# Antibody Fv variants against a DUF1820 domain-containing protein

Target, a DUF1820 domain-containing protein: MAAKPIYRVVFHQQGEVWELYAREIFQSDLWGFIEIEEFVFQDGSKLVVDPSADKLRHTFDGVTRSYLPINSIVRIDEVEREGPARAVKSEGRIAEFPRAPMPPPKGER

Starting Fv, with heavy (HC) and light (LC) chains each numbered sequentially: VH: QVQLQESGPGLVKPSQTLSLTCSFSGFSLSNWASAVGWIRQPSGKGLEWLAHINNNDIKPYNPSLKSRLTISKDTSKNQVSLKITSVTAADTAVYFCARFVIFELNFDSWGQGTLVTVSS VL: DIQMTQSTSSLSASVGDRVTITCRASQSIDGYLNWYQQKPGKAVKLLIYWASNLQSGVPSRFSGSGSGTDYTLTISSLQQEDFATYFCQQVLELPLTFGQGTKLEIK

Structure prediction before any mutation:
């Protein structure tokens, strides 16, 4: 049985951009939401370069599922292995993001 | 290259079950990114969304037809099927399948459509 | 349910004209609106999503605008291949609903 993929999810959260890793993503039966499950955080035995990784691991302690509005998601990538969770301030422009002006920048192909 | 093609019976008698199959290529339902949906169009009229199905078997149905609709998928064959029970003349339409791009909330690729006529 | 109304069912125009097609939602849809083009014998084509985002491969003469309940599709200089029927669609909530369509004809 092949190992489950790991997804890197980048999304807006209250004036920040968060990066998290998870093994399950699917469209929610709540219309307009993506569900993220099975969060993956790096082992605390590695040296931590970015302190936001520990903060996010703590923030998501006990969380089995998160519901993200689709319009909050910047991108989702399938990756070979997890990286550190990250939270960085959005570039100071938008604290409360309107839905229409920032759809994902891609058409398929 | 994304492609979808509908196949159906052409003619169905009232009270019977209408079965449609969508065969597609260029994407799969093995991951979260895409769903496949069904939309119909009666002659000279507008478009009506019927249902769609994603990789995790989330199956939203149009509530006005929900009791008569069944959508299912075969991921290994890249096929999605729709059944409509107890058909009447009101179900006469061109039936389209289309890829729904979950991240963008749109139907970005459509089949050519297949006409189904309900007639005694 | 959110009803989508395209008040003009048919519209005549000449090549080179600026054309505006309107769409009204029965309640605010926050830009959750797509535009599609349909020609006889052809697959339906996505033009605009999220009210104003141009789909890849769609000519730049197409643009979308609007907010709240009122949305427009604009063709800045009509070409021969643009004669078609245009549908708007809301995706804010289920059931997903389309406008009745606006047929753009040569005259």

Every structure and binding outcome here is computed, and none comes from a measurement.

## The heavy chain's CDR-H3 and CDR-H2 loops

Q: HC I102H replaces an isoleucine that rests against target Gln27. Is predicted binding weaker or stronger than in the starting design?

A: Weaker, so the start remains the running best. The candidate cannot be placed reliably on the target, which leaves its contacts unknown. A polar ring may be a poor substitute for isoleucine's aliphatic surface.

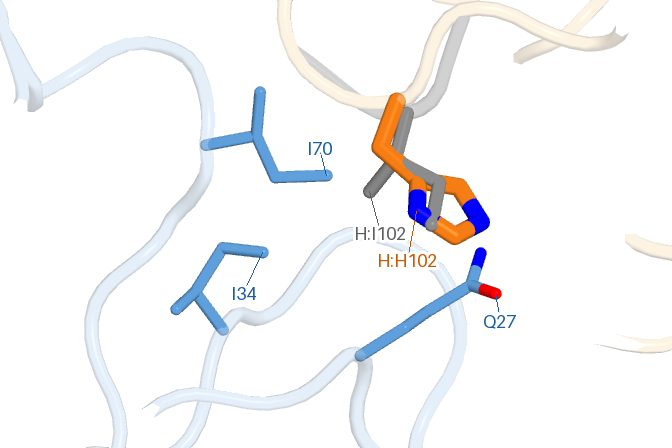
HC I102H laid onto the earlier design's pose, with the old side chain gray, the new one orange, and target Gln27, Ile34 and Ile70 blue. In every panel, a dashed line is a polar contact in that particular model; only those that persist from model to model count as bonds in the text.

Q: HC Pro60 makes no steady contact with the target. Does HC P60F reduce predicted binding?

A: No, it greatly increases it, and this candidate becomes the running best. HC Phe60 lies against target Asp29 and Trp31, probably covering surface that proline cannot reach. As the pose shifts, HC His52 gains a hydrogen bond to target Gln27 and HC Phe103 meets target Arg99 and Met102, while HC Leu105 leaves target Trp31.

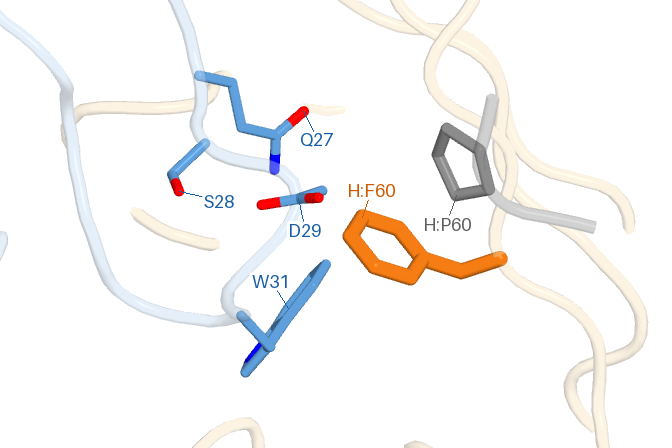
HC P60F with target Gln27, Ser28, Asp29 and Trp31.

Q: HC Phe103 touches target Ile73, Arg99 and Met102 and has a backbone hydrogen bond to that arginine. Would HC F103E help or hurt the modelled interaction?

A: Hurt, badly, and the edit is dropped. No dependable pose emerges. A likely reason is that a carboxylate is costly to bury beside isoleucine and methionine, even with an arginine nearby.

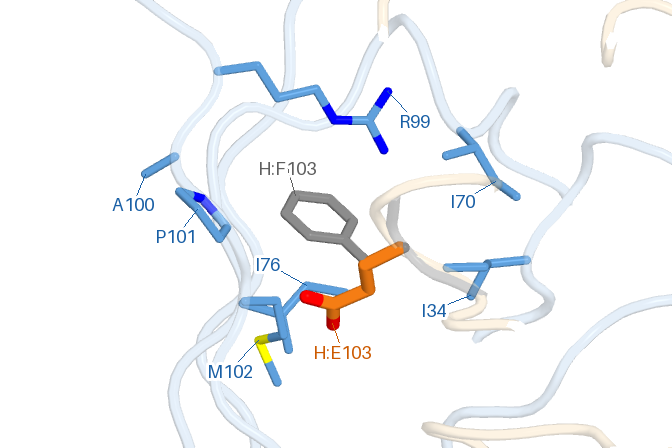
HC F103E laid onto the earlier design's pose, near target Ile34, Ile70, Ile76, Arg99 and Met102.

Q: HC F103L puts leucine in place of the same ring, next to target Ile73, Arg99 and Met102. Is the binder expected to be weaker or stronger?

A: Stronger, making HC P60F+F103L the running best. The pose adjusts, and HC Leu103 sits against target Ile73 and Ile76. Leucine keeps the position nonpolar, and its smaller, branched shape may fit these isoleucines better than a flat ring does.

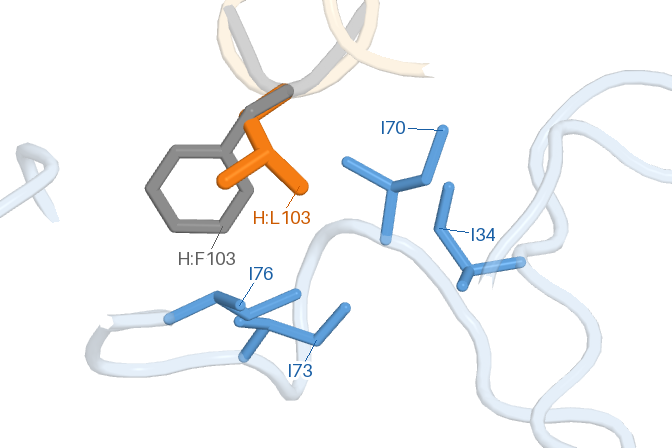
HC F103L, with the old binder laid onto the new pose, beside target Ile34, Ile70, Ile73 and Ile76.

## CDR-H1 and CDR-L2

Q: HC Ser34 has no lasting contact with the target. Does HC S34Y reduce computed binding?

A: No, predicted binding holds, and the running best keeps its serine. The pose moves, but tyrosine finds no steady partner either, suggesting that its extra bulk lies outside the interface.

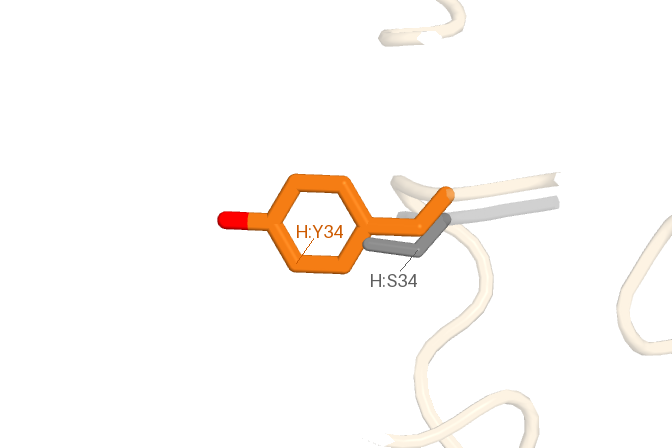
HC S34Y, with no target residue close enough to be drawn.

Q: LC Trp50 leans on target Asn71. Would LC W50S help or hurt the predicted interaction?

A: Neither, really, and the edit is not carried forward. Serine loses the contact and the pose shifts, so the large ring apparently contributes little here.

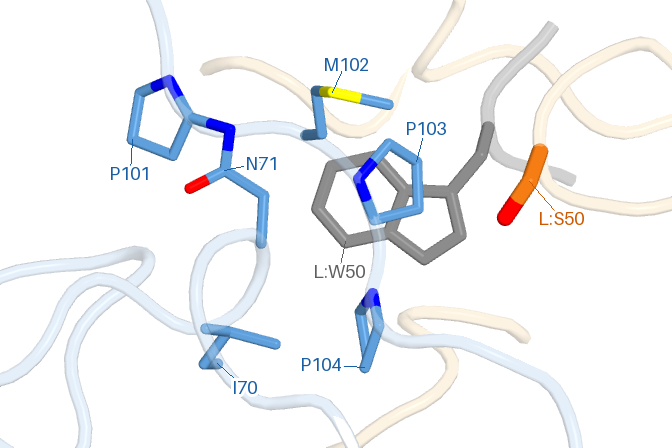
LC W50S with target Ile70, Asn71 and Pro101 through Pro104.

## Along the target strand from Glu24 to Gln27

Q: HC Asn54 forms a hydrogen bond with target Gln27. Weaker or stronger in the prediction: the binder with HC N54D?

A: Much weaker, so asparagine stays. In the shifted pose HC Asp54 only grazes target Gln27, and HC His52 also loses its hydrogen bond to that residue. Aspartate has nearly the same shape as asparagine, but its side chain is charged and cannot donate a hydrogen bond, which plausibly upsets this small polar network.

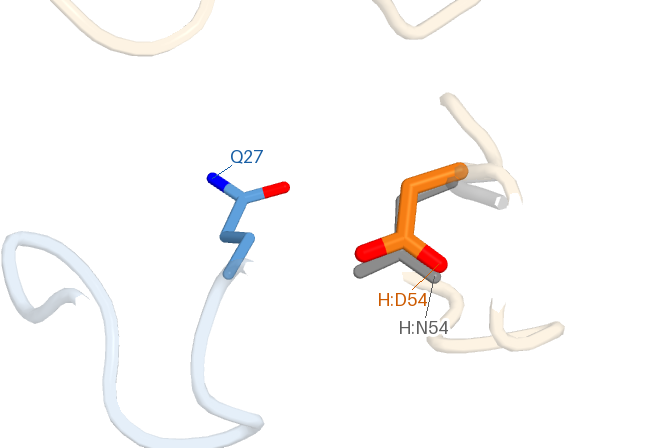
HC N54D with target Gln27.

Q: HC Trp32 nestles among target Tyr7, Ile25, Ile34 and Ile76. Does HC W32F reduce modelled binding?

A: No, it stays about level, and the running best is unchanged. After a shift in pose, phenylalanine still meets target Tyr7, Ile25 and Ile76, though not Ile34. The smaller aromatic ring seems to cover enough of this hydrophobic patch.

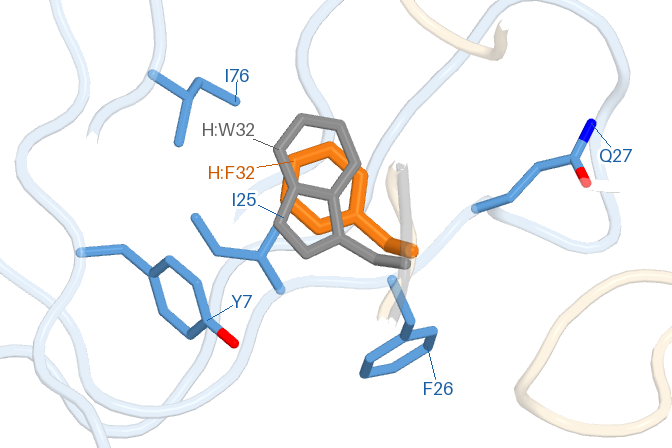
HC W32F, with the old binder laid onto the new pose, beside target Tyr7, Ile25, Phe26, Gln27 and Ile76.

Q: HC Asn56 lies against target Phe26. Would HC N56K be expected to help or hurt the interaction?

A: Help, and HC P60F+F103L+N56K becomes the running best. Lysine keeps the contact with target Phe26 and adds a salt bridge to target Glu24. The pose shifts, and HC Asn54 gains a hydrogen bond to the backbone of target Gln27. Lysine probably suits this spot because its hydrocarbon stem can lie along the ring while its charged tip reaches the acid.

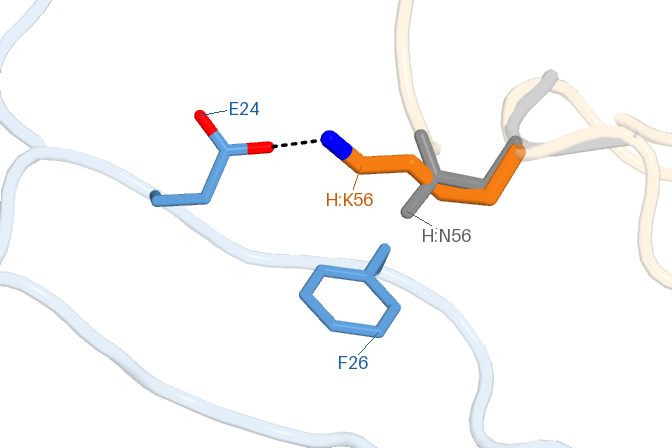
HC N56K with target Glu24 and Phe26.

## The light chain's CDR-L1 and CDR-L3 loops

Q: LC Asp30 forms a salt bridge with target Arg99 in the starting design but has no steady contact in the running best. With LC D30Q, is predicted binding weaker or stronger?

A: Neither, and aspartate is retained. Glutamine also has no regular partner, so the negative charge appears dispensable in this pose.

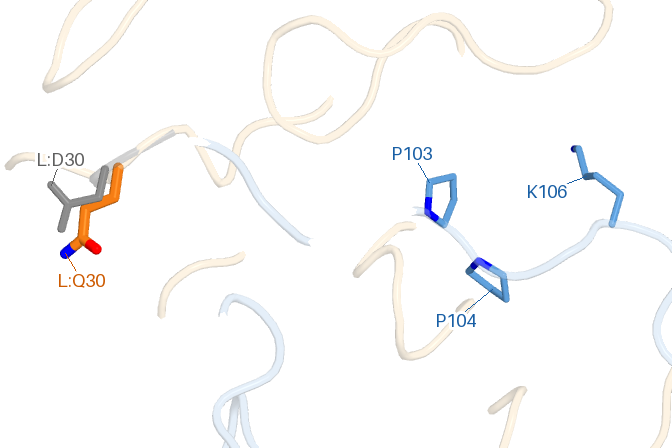
LC D30Q with target Pro103, Pro104 and Lys106.

Q: LC Leu94 is one of the side chains around target Trp31. Does LC L94T reduce predicted binding?

A: No, it holds, and the running best stands. Threonine still touches target Trp31, and a change of pose brings HC Ile58 against target Ser28. A smaller side chain seems sufficient here.

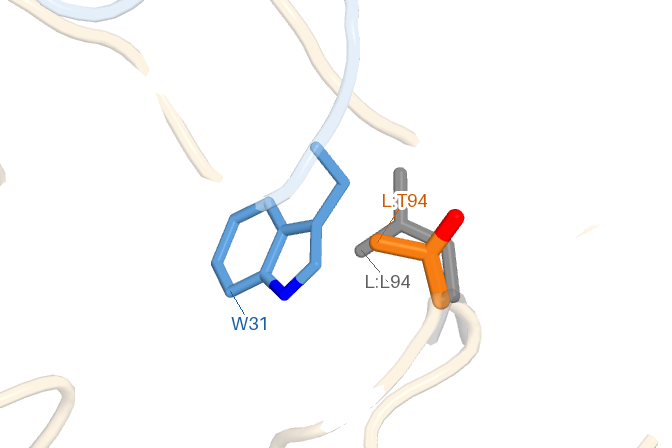
LC L94T with target Trp31.

Q: LC L94F replaces that same leucine beside target Trp31 with an aromatic ring. Would it help or hurt the computed interaction?

A: Hurt, so leucine stays. LC Phe94 still contacts target Trp31, while HC Phe60 gains target Gln27 and HC Leu105 regains target Trp31. However, HC His52 loses its hydrogen bond to target Gln27, and HC Leu103 parts from target Ile73. Since threonine is tolerated, the larger ring may crowd the site and disturb more valuable contacts elsewhere.

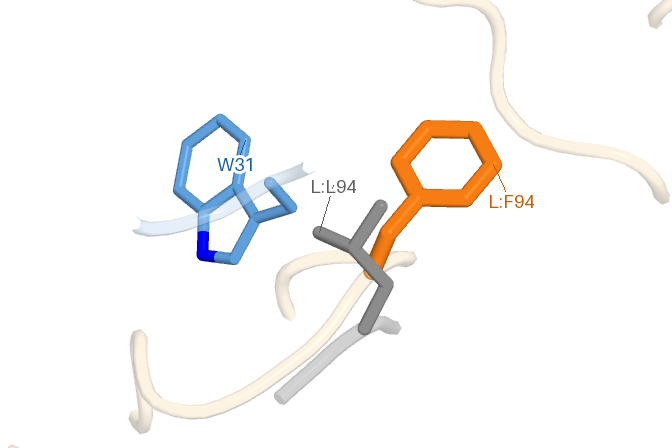
LC L94F with target Trp31.

Q: LC Gly31 has no consistent contact with the target. Weaker or stronger, as modelled: the binder with LC G31F?

A: Neither, and the edit is set aside. The pose shifts and the new ring reaches target Pro98, but that contact is apparently worth little overall.

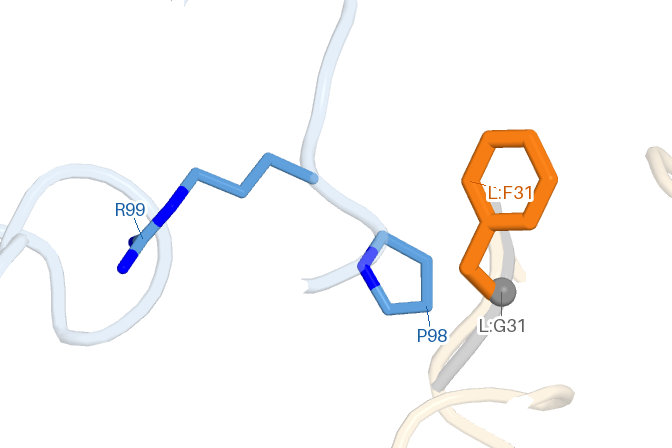
LC G31F, with the old binder laid onto the new pose, beside target Pro98 and Arg99.

Q: LC Asp30 still lacks a steady partner on the target. Does LC D30S reduce expected binding?

A: No, the prediction is about the same, so the running best stays. Serine makes no lasting contact in the altered pose. As with glutamine, the likely explanation is that this position does little at the interface.

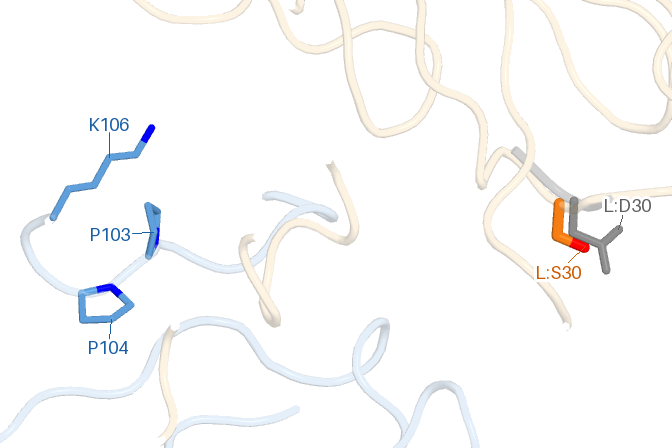
LC D30S with target Pro103, Pro104 and Lys106.

Q: LC G31W puts tryptophan in place of a glycine that has no steady target contact. Would it help or hurt the predicted interaction?

A: Neither, really, and glycine is kept. The pose changes, yet the new side chain settles on no target residue, so its bulk presumably goes unused.

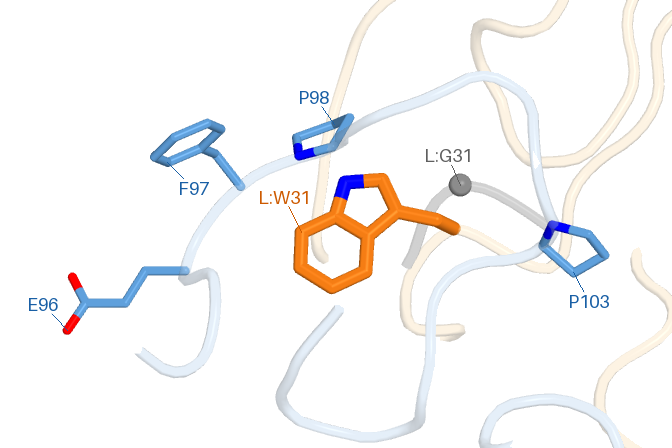
LC G31W with target Glu96, Phe97, Pro98 and Pro103.

## The whole interface

The best candidate overall carries HC P60F+F103L+N56K and an unchanged light chain. It is predicted to bind far better than the start, with a confidently modelled interface.

Its sequence: VH: QVQLQESGPGLVKPSQTLSLTCSFSGFSLSNWASAVGWIRQPSGKGLEWLAHINNKDIKFYNPSLKSRLTISKDTSKNQVSLKITSVTAADTAVYFCARFVILELNFDSWGQGTLVTVSS VL: DIQMTQSTSSLSASVGDRVTITCRASQSIDGYLNWYQQKPGKAVKLLIYWASNLQSGVPSRFSGSGSGTDYTLTISSLQQEDFATYFCQQVLELPLTFGQGTKLEIK

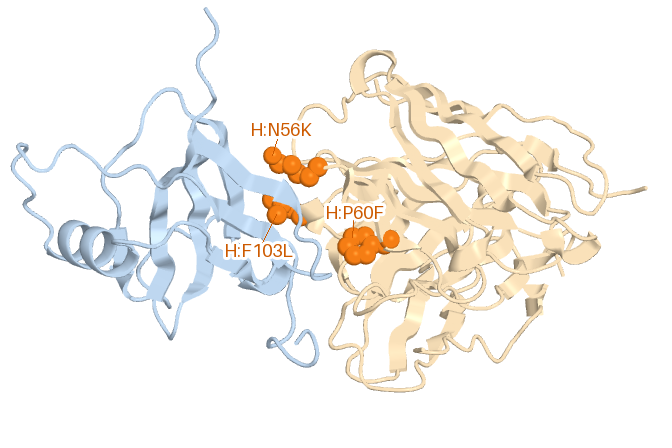
The whole final complex, with the target pale blue, the binder pale orange, and the side chains of HC P60F+F103L+N56K as orange spheres.

The predictions favor a binder that surrounds target Trp31 with aromatic and aliphatic side chains. Phenylalanine at HC position 60 gives the largest predicted gain, joining HC His52, HC Phe100, LC Leu94, LC Leu96 and a backbone hydrogen bond from LC Val91. At LC position 94, leucine or the smaller threonine serves.

The target's isoleucine-rich surface calls for nonpolar partners. Leucine is the best residue tried at HC position 103, where it ends up against target Ile34, Ile73 and Ile76, and either tryptophan or phenylalanine suits HC position 32. Along the target strand, the predictions favor HC His52 and Asn54 hydrogen bonding to target Gln27, HC Ile102 resting against it, and HC Lys56 pairing with target Glu24.

They disfavor acids at HC positions 54 and 103, histidine at HC position 102, and phenylalanine at LC position 94. The edits tried at HC position 34 and LC positions 30, 31 and 50 make little predicted difference.